Antibody design against the helical face of ClpS

The site on ClpS, the ATP-dependent Clp protease adapter protein from Bacteroidales, mixes hydrophobic side chains with charges of both signs. An antibody must cover the greasy surface without leaving nearby charges buried and unpaired. All structures here are computed, and each reported effect is a model's assessment of the interface rather than a measurement.

Target sequence: MPQYKEQEGTGSKTRVKDEEPDMYDVVMLNDDFTTMDFVVEVLRTVFFHNQPAAERIMLAIHKKGQSVVGTYTLDIAESKQHKAMQMAQAEGFPLRVKVQPHKG

Starting antibody Fv: VH: EVQLLESGGGLVQPGGSLRLSCAASGFTIRTYDMSWVRQAPGKGLEWVSAIDWDEGETYYADSVKGRFTISRDNSKNTLYLQMNSLRAEDTAVYYCAKISLFALYWGQGTLVTVSS VL: DIQMTQSPSSLSASVGDRVTITCRASQSIDFLLNWYQQKPGKAPKLLIYAADDLESGVPSRFSGSGSGTDFTLTISSLQPEDFATYYCQQMDDNSLATFGQGTKVEIK

The two are predicted to dock like this:
């Protein structure tokens, strides 16, 4: 996937969008064992949502089975996926987090 | 055992001021938005004010804007409502509430009576 | 501003009856609708959050349903302790709460 390129000097022209990096959704899935409080903690500390936003996303996961928790470049999305699952494993929760191409 | 205990209610003349306090125990208010809701005698519930967990924003019902000020002191685990220029229609039981999951978790209430 | 309309404003029922209370929002609020019970002289108590999630310690005879604009609180078999006033409530992203006007459930 293309990375963002920082353009320097006068060699760059008005940007066409084919140089934009591909974006990826991080998706958190519901399960019957991971606690609501833990999900909110991950959303706040890994994905940097404020408290009410984290609670809204957590409720969406609970009601709809899953939710997008953030949209990033691939390397950032995978880093956040790994951190979230590492935190869950440390607490003994079976939380699943996946990375998928962002539509749009 | 999450508890919210309001205090500072009482009898006050129109145009007067009161400061309500809400002491929280069993949780820290630092991570939660907080709210005040009131209920006039024999009437329904009326939202009054809310404050973000990080004090980024404060919000007020139109009926109290410019007269009431919500604030918090996270080090004392306490929410406040400063009420100025009180009117007879401000007579109510005032409830402190924790906001969690877009729902309200209520304290016990404190009565404010505004009367000559 | 979102308006919340409860129906009915009061009802009379007997112990054992199935009771249904409705709440309509003036615009979509998704699933972010709460139900509270209030007994005379007491603070309101959360029964149901997020339209249909039962708060801990609330008896299973209480249930919620709906999404968008139309919501229902149901008491499947009314008990003596359920005679109270019930409020629906929504909260927007700015912590602005709007309550329905309440439904008083009385002994028939």
């Amino acid at each position: 996937m293309p990375q963002y390129k920082e353009q320097e000097g006068t060699g760059s022209k008005t940007r066409v969008k084919d140089e934009e990096p591909d974006m990826y959704d991080v998706v958190m899935l519901n399960d019957d064992f991971t606690t609501m409080d833990f999900v909110v903690e991950v959303l706040r500390t890994v994905f940097f949502h404020n408290q009410p936003a984290a609670e809204r996303i957590m409720l969406a996961i609970h009601k709809k089975g899953q939710s997008v928790v953030g949209t990033y470049t691939l390397d950032i999305a995978e880093s956040k996926q790994h951190k979230a699952m590492q935190m869950a494993q440390a607490e003994g929760f079976p939380l699943r987090v996946k990375v998928q191409p962002h539509k749009g | 055992e999450v508890q919210l205990l309001e205090s500072g209610g009482g009898l006050v003349q129109p145009g007067g001021s009161l400061r309500l306090s809400c002491a929280a125990s069993g949780f820290t208010i630092r991570t939660y938005d907080m709210s005040w809701v009131r209920q006039a005698p024999g009437k329904g519930l009326e939202w009054v004010s809310a404050i973000d967990w990080d004090e980024g924003e404060t919000y007020y019902a139109d009926s109290v804007k410019g007269r009431f000020t919500i604030s918090r002191d996270n080090s004392k685990n306490t929410l406040y409502l400063q009420m100025n220029s009180l009117r007879a229609e401000d007579t109510a039981v005032y409830y402190c509430a924790k906001i969690s999951l877009f729902a309200l978790y209520w304290g016990q209430g404190t009565l404010v009576t505004v009367s000559s | 501003d979102i308006q919340m309309t409860q129906s009915p404003s009061s009802l009379s029922a007997s112990v054992g009856d199935r009771v249904t209370i409705t709440c309509r929002a003036s615009q979509s609020i998704d699933f972010l609708l709460n139900w509270y019970q209030q007994k005379p002289g007491k603070a309101p108590k959360l029964l149901i959050y997020a339209a249909d999630d039962l708060e801990s310690g609330v008896p299973s005879r209480f249930s919620g349903s709906g999404s968008g604009t139309d919501f229902t609180l149901t008491i499947s078999s009314l008990q003596p302790e359920d005679f109270a006033t019930y409020y629906c409530q929504q909260m927007d992203d700015n912590s602005l709460a709007t309550f329905g006007q309440g439904t008083k459930v009385e002994i028939k």

Numbering is sequential along each chain. At the start, heavy-chain CDR-H3 meets target Glu55 and Arg56, while light-chain aspartates pair with target Arg56, Lys63 and Lys64. Each trial is compared with the parent sequence, the best design so far.

Trial 1 changes heavy-chain phenylalanine 102 to glutamate in CDR-H3 and light-chain alanine 50 to tryptophan in CDR-L2, and ranks far worse. Phe102 lies against target Arg56 in the parent, and Ala50 against Leu59. The variant has no reliable pose, so lost aromatic packing and crowding by tryptophan are only possible explanations.

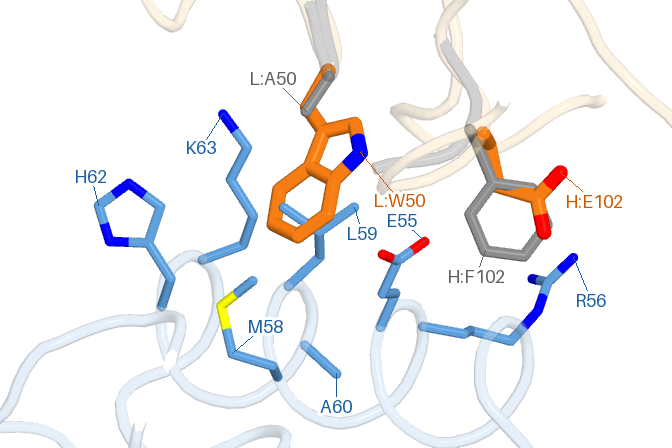
Light-chain alanine 50 to tryptophan and heavy-chain phenylalanine 102 to glutamate are overlaid on the parent pose near target Arg56, Leu59 and Lys63, with old side chains gray, new ones orange and target residues blue. Each close-up shows one of several predicted models, with close polar atoms joined by dashes; the text counts only contacts that most of the models share.

Trial 2, heavy-chain leucine 101 to phenylalanine with light-chain leucine 32 to tyrosine in CDR-L1, gives a large predicted gain and becomes the parent sequence. Leu101 contacts only target Glu55. Phe101 keeps that backbone hydrogen bond and also reaches Met36, Val40, Met58 and Leu59. Tyr32, like the leucine, merely grazes Arg56 and Leu59. Covering the hydrophobic patch is the likelier cause, though the edits are not separated.

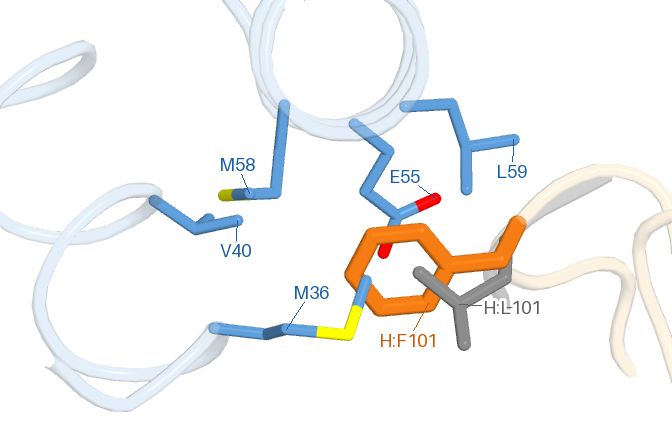
Heavy-chain leucine 101 to phenylalanine is shown with target Met36, Val40, Glu55, Met58 and Leu59.

Trial 3 combines heavy-chain phenylalanine 101 to tyrosine with light-chain phenylalanine 31 to tryptophan and aspartate 52 to glutamine, and scores below the parent. Tyr101 retains the packing and adds a hydrogen bond to target Asp37. However, Trp31 trades Leu59 for Lys64, and neutral Gln52 gives up the Lys63 salt bridge. These losses may outweigh the new bond.

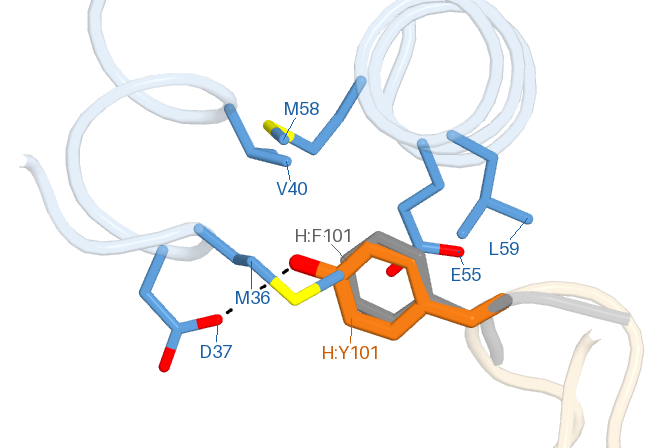
Heavy-chain phenylalanine 101 to tyrosine is shown with target Met36, Asp37, Val40 and Met58.

Trial 4 changes light-chain tyrosine 49 to arginine in the framework and aspartate 53 to tryptophan in CDR-L2, for a large predicted loss. Trp53 exchanges a hydrogen bond to target His62 and a salt bridge to Lys63 for packing on Met36, Leu59 and His62. Arg49 is as peripheral as the tyrosine, but its charge may be poorly suited to hydrophobic Leu59.

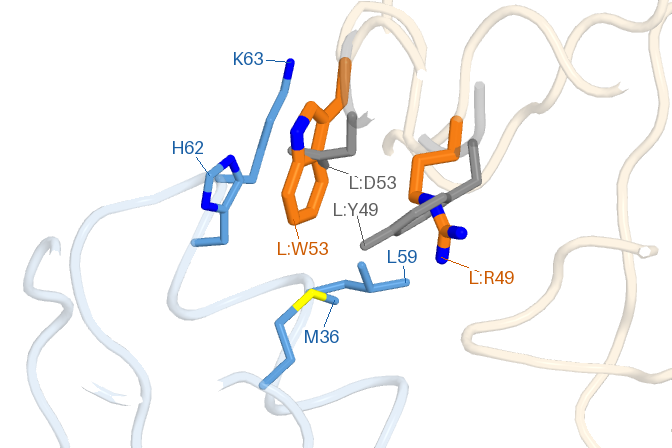
Light-chain aspartate 53 to tryptophan and tyrosine 49 to arginine are shown with target Met36, Leu59, His62 and Lys63.

Trial 5 pairs heavy-chain tryptophan 53 to methionine in CDR-H2 with light-chain aspartate 53 to tryptophan, and ranks worse. Met53 preserves the contacts with target Asn50 and Pro52. Light-chain Trp53 again replaces polar bonds with packing, and heavy-chain Phe102 loses Leu59. In this parent, the added hydrophobic surface apparently does not repay what is surrendered.

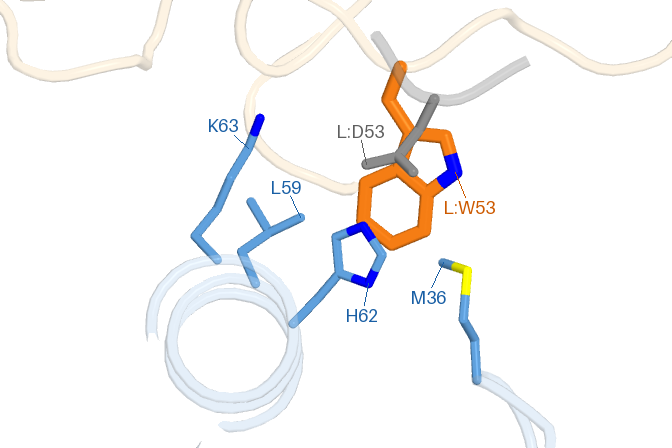
Light-chain aspartate 53 to tryptophan is shown with target Met36, Leu59, His62 and Lys63.

Trial 6, light-chain tyrosine 49 to tryptophan and alanine 50 to isoleucine, is predicted to stabilize the complex and is carried forward. Trp49 turns glancing contact with target Met36 and Leu59 into packing. Ile50 keeps the backbone hydrogen bond to Lys63 and adds packing on Leu59 and Lys63. The pose shifts, bringing heavy-chain Phe102 onto Pro52 and Glu55 and taking heavy-chain Trp53 off Asn50 and Pro52. The larger nonpolar side chains seem to fill spare room around Leu59.

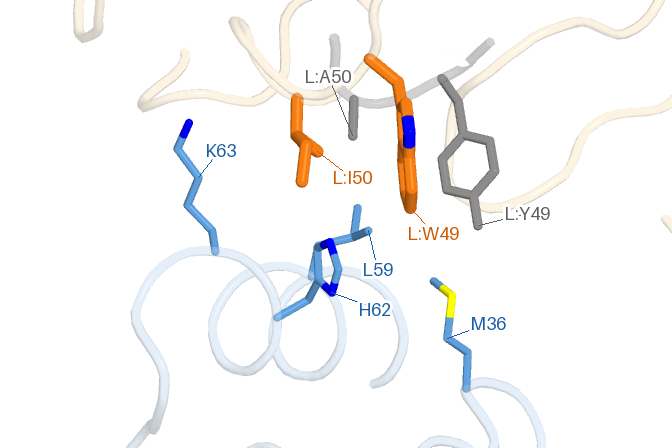
Light-chain alanine 50 to isoleucine and tyrosine 49 to tryptophan are shown with target Met36, Leu59 and Lys63.

Trial 7 changes heavy-chain phenylalanine 101 to isoleucine and phenylalanine 102 to methionine, and scores far below the parent. The original rings span the target from Met36 to Arg56 and Leu59, and the variant yields no dependable pose. Both replacements are hydrophobic, suggesting that shape matters too.

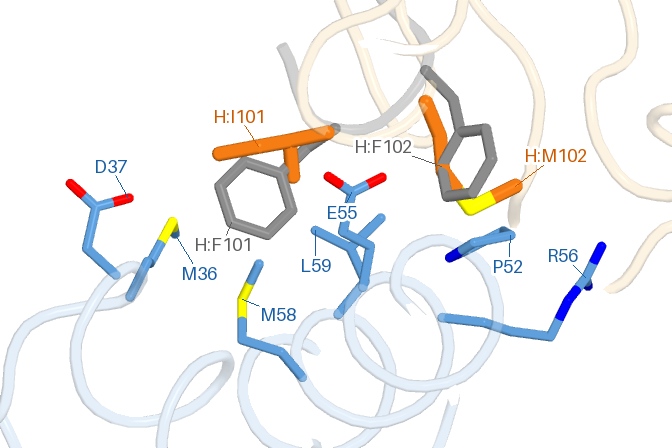
Heavy-chain phenylalanine 101 to isoleucine and phenylalanine 102 to methionine are shown with target Met36, Pro52, Arg56 and Leu59.

Trial 8 makes the light-chain edits isoleucine 50 to alanine, aspartate 53 to glutamate and, in CDR-L3, aspartate 93 to glutamate, and ranks far worse. Glu53 gains a salt bridge to target Lys63, but Ala50 sheds its packing and Glu93 loses the Arg56 salt bridge. The pose moves, and both CDR-H3 phenylalanines lose contacts. Preserving charge does not guarantee preserving geometry.

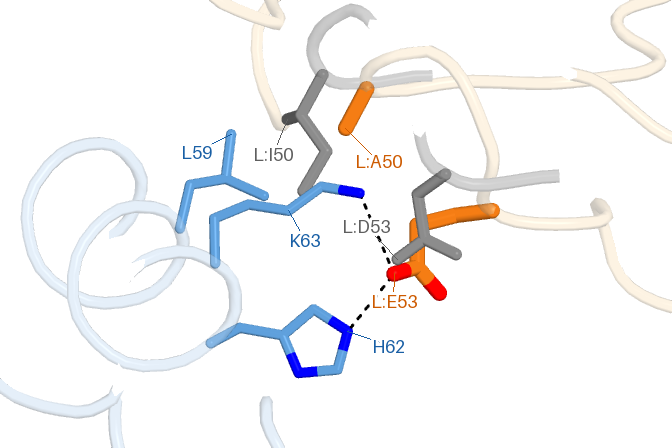
Light-chain isoleucine 50 to alanine and aspartate 53 to glutamate are shown with target Leu59, His62 and Lys63.

Trial 9, heavy-chain aspartate 54 to threonine and phenylalanine 102 to leucine, brings a large predicted loss. Position 54 in CDR-H2 has no lasting target contact in either form. Leu102 holds target Arg56 and Leu59 but lets go of Pro52 and Glu55, making the missing ring the more plausible cause.

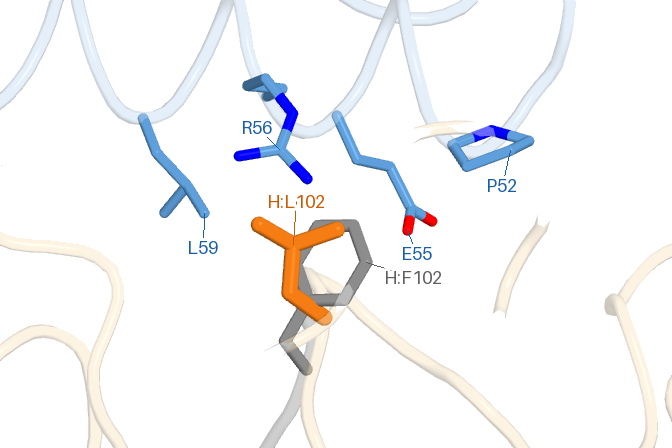
Heavy-chain phenylalanine 102 to leucine is shown with target Pro52, Glu55, Arg56 and Leu59.

Trial 10 combines heavy-chain arginine 30 to serine and phenylalanine 102 to tyrosine with light-chain isoleucine 50 to alanine, and scores below the parent. Neither residue at position 30, in CDR-H1, engages the target steadily. Tyr102 retains only target Arg56, and Ala50 loses Leu59. In the shifted pose, heavy-chain Phe101 also leaves Val40 and Leu59. Thinner hydrophobic coverage probably outweighs new contacts at Asn50 and Gln51.

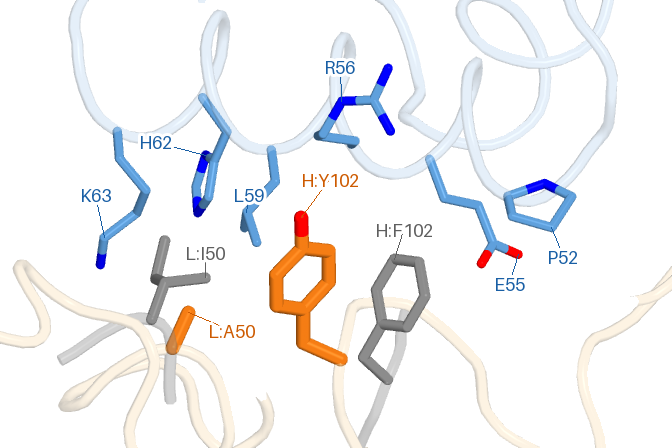
Heavy-chain phenylalanine 102 to tyrosine and light-chain isoleucine 50 to alanine are shown with target Arg56, Leu59 and Lys63.

Trial 11 changes heavy-chain phenylalanines 101 and 102 to tryptophan and light-chain tyrosine 32 to aspartate, and is predicted to destabilize the complex greatly. Trp101 covers the same patch, while Trp102 loses target Pro52 and Glu55. In the parent, Tyr32 now packs on Arg56 and Leu59 and hydrogen bonds to the Arg56 backbone. Asp32 does neither, and light-chain Met91 loses its Arg56 bond too. The damage appears to center on this stretch of helix.

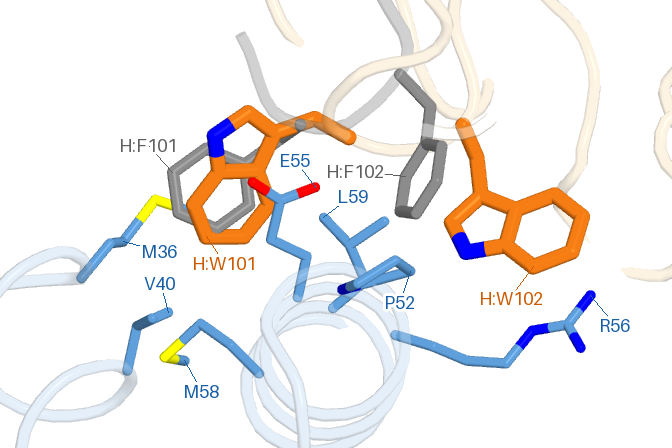
Heavy-chain phenylalanines 101 and 102 to tryptophan are shown with target Met36, Pro52, Glu55, Arg56 and Leu59.

Trial 12 combines heavy-chain tryptophan 53 to methionine and serine 100 to tyrosine with light-chain aspartate 53 to tryptophan, and ranks better, becoming the parent sequence. Ser100 has no stable contact here, whereas Tyr100 packs against target Asp37 and hydrogen bonds to it. Met53 settles on Gln51, which the tryptophan only brushes. Light-chain Trp53 trades the His62 hydrogen bond for packing on His62 and Met36, while light-chain Trp49 loses its packing.

The same position 53 edits lose in trial 5. Tyr100 may make the difference, but the parent also differs: its light-chain Asp53 no longer has a Lys63 salt bridge to sacrifice.

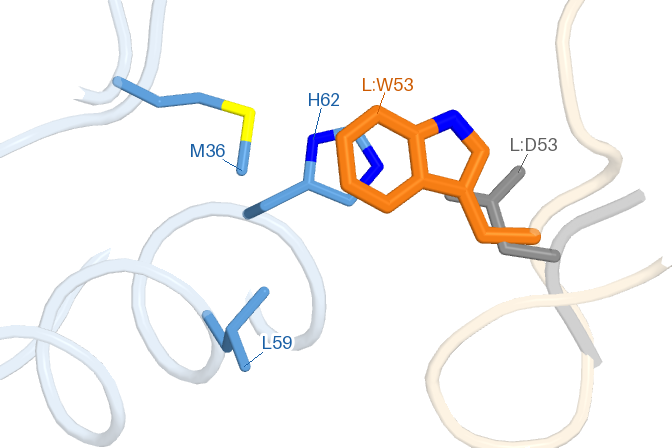
Light-chain aspartate 53 to tryptophan is shown with target Met36, Leu59 and His62.

Trial 13, heavy-chain phenylalanine 101 to arginine and phenylalanine 102 to leucine, scores far below the parent. Arg101 forms a salt bridge with target Asp37 but gives up packing on Val40, Glu55 and Leu59. Leu102 keeps all its neighbors this time. An ion pair seems a poor substitute for a ring over the hydrophobic patch, though the leucine may contribute.

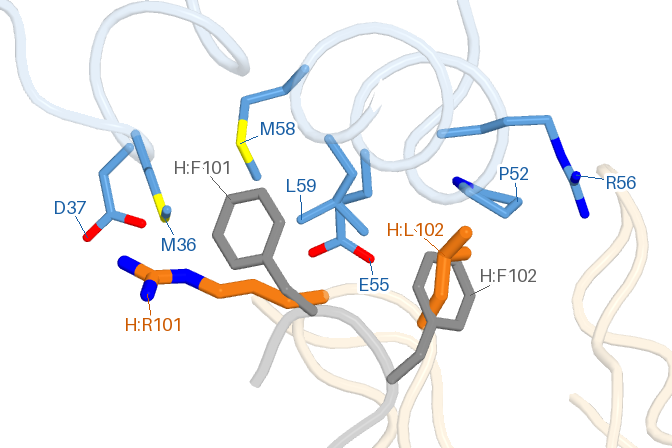
Heavy-chain phenylalanine 101 to arginine and phenylalanine 102 to leucine are shown with target Met36, Asp37, Arg56 and Leu59.

Trial 14 changes heavy-chain tyrosine 100 to glutamate and phenylalanine 101 to lysine, along with light-chain tryptophan 53 to histidine, and ranks far worse. The parent residues cover target Asp37, the hydrophobic patch and His62. No trustworthy pose emerges, but glutamate could repel Asp37, and lysine would be costly to bury.

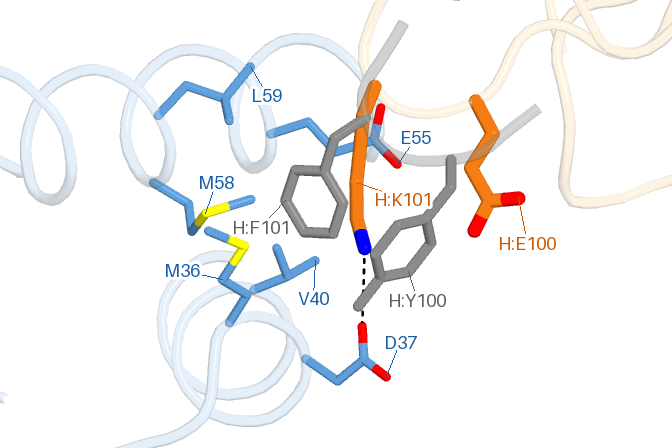
Heavy-chain phenylalanine 101 to lysine and tyrosine 100 to glutamate are shown with target Met36, Asp37, Val40 and Met58.

Trial 15, light-chain aspartate 52 to glutamate and methionine 91 to lysine in CDR-L3, produces a large predicted loss. Glu52 keeps the salt bridge to target Lys63, and Lys91 keeps the backbone hydrogen bond to Arg56. Light-chain Trp53 loses Met36, but the contacts hardly explain so large a drop. Repulsion between Lys91 and Arg56 is one possibility.

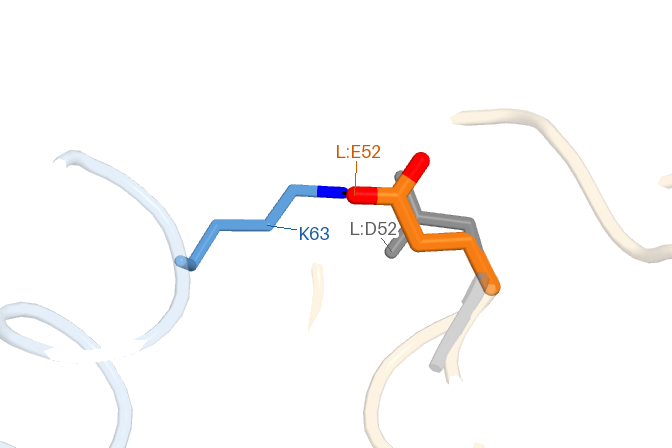
Light-chain aspartate 52 to glutamate is shown with target Lys63.

Trial 16 changes light-chain tyrosine 32 to arginine and aspartate 93 to tyrosine, and is predicted to destabilize the complex severely. Both parent residues hold target Arg56, Asp93 through a salt bridge. The variant cannot be placed reliably, but removing an acid and adding a base beside that arginine is plausibly unfavorable.

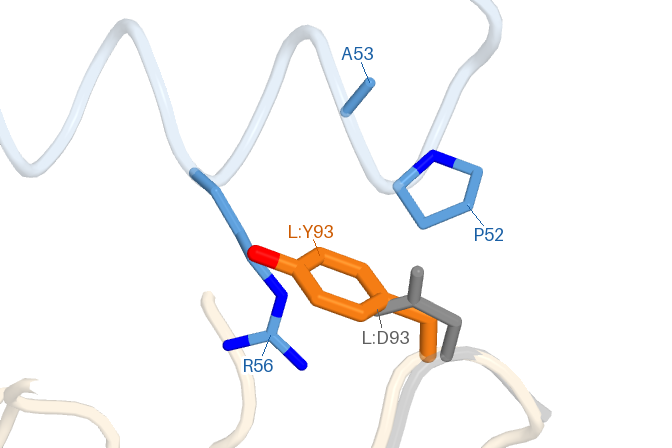
Light-chain aspartate 93 to tyrosine is overlaid on the parent pose near target Pro52, Ala53 and Arg56.

Trial 17 combines heavy-chain tyrosine 100 to phenylalanine with light-chain phenylalanine 31 to tyrosine and aspartate 93 to glutamate, and ranks far worse. Lacking the hydroxyl, Phe100 leaves target Asp37 and touches Met36 instead. Tyr31 keeps Lys63 and Lys64 but loses Ala60, while Glu93 preserves the Arg56 salt bridge. The lost Asp37 bond is a reasonable suspect, though it is not isolated.

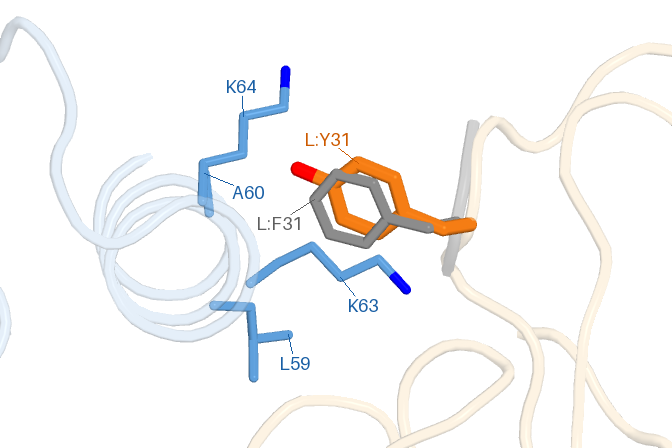
Light-chain phenylalanine 31 to tyrosine is shown with target Leu59, Ala60, Lys63 and Lys64.

The best design is that of trial 12, which carries the edits of trials 2, 6 and 12. It ranks far better than the start and has a confidently predicted interface.

Final antibody Fv: VH: EVQLLESGGGLVQPGGSLRLSCAASGFTIRTYDMSWVRQAPGKGLEWVSAIDMDEGETYYADSVKGRFTISRDNSKNTLYLQMNSLRAEDTAVYYCAKIYFFALYWGQGTLVTVSS VL: DIQMTQSPSSLSASVGDRVTITCRASQSIDFYLNWYQQKPGKAPKLLIWIADWLESGVPSRFSGSGSGTDFTLTISSLQPEDFATYYCQQMDDNSLATFGQGTKVEIK

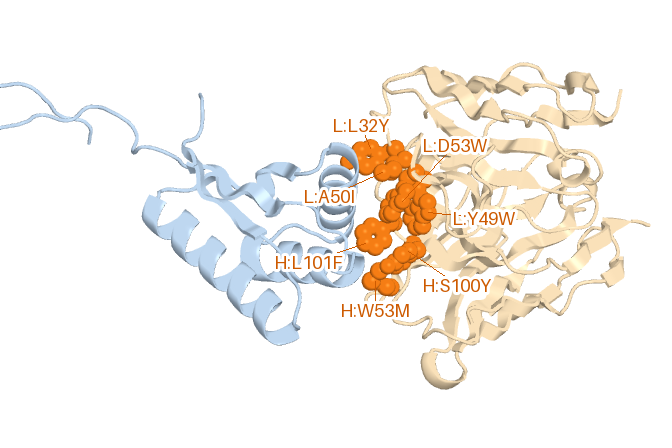
The final complex is shown with the target pale blue, the antibody pale orange and side chains that differ from the start as orange spheres.

The predictions favor an aromatic CDR-H3: heavy-chain Phe101 over target Met36, Val40, Met58 and Leu59, Phe102 along Pro52, Glu55 and Arg56, and Tyr100 offering a hydroxyl to Asp37. They favor light-chain Ile50 and Tyr32 around Leu59 and Phe31 beside Ala60, with short acids at light-chain 52 and 93 pairing with Lys63 and Arg56. Light-chain Trp53 against Met36 and His62 appears to depend on context.

The predictions disfavor charge over the hydrophobic patch, added positive charge near target Arg56, shrinking light-chain Ile50, and replacing either CDR-H3 phenylalanine. Because every trial combines edits, these preferences are inferences from recurring patterns.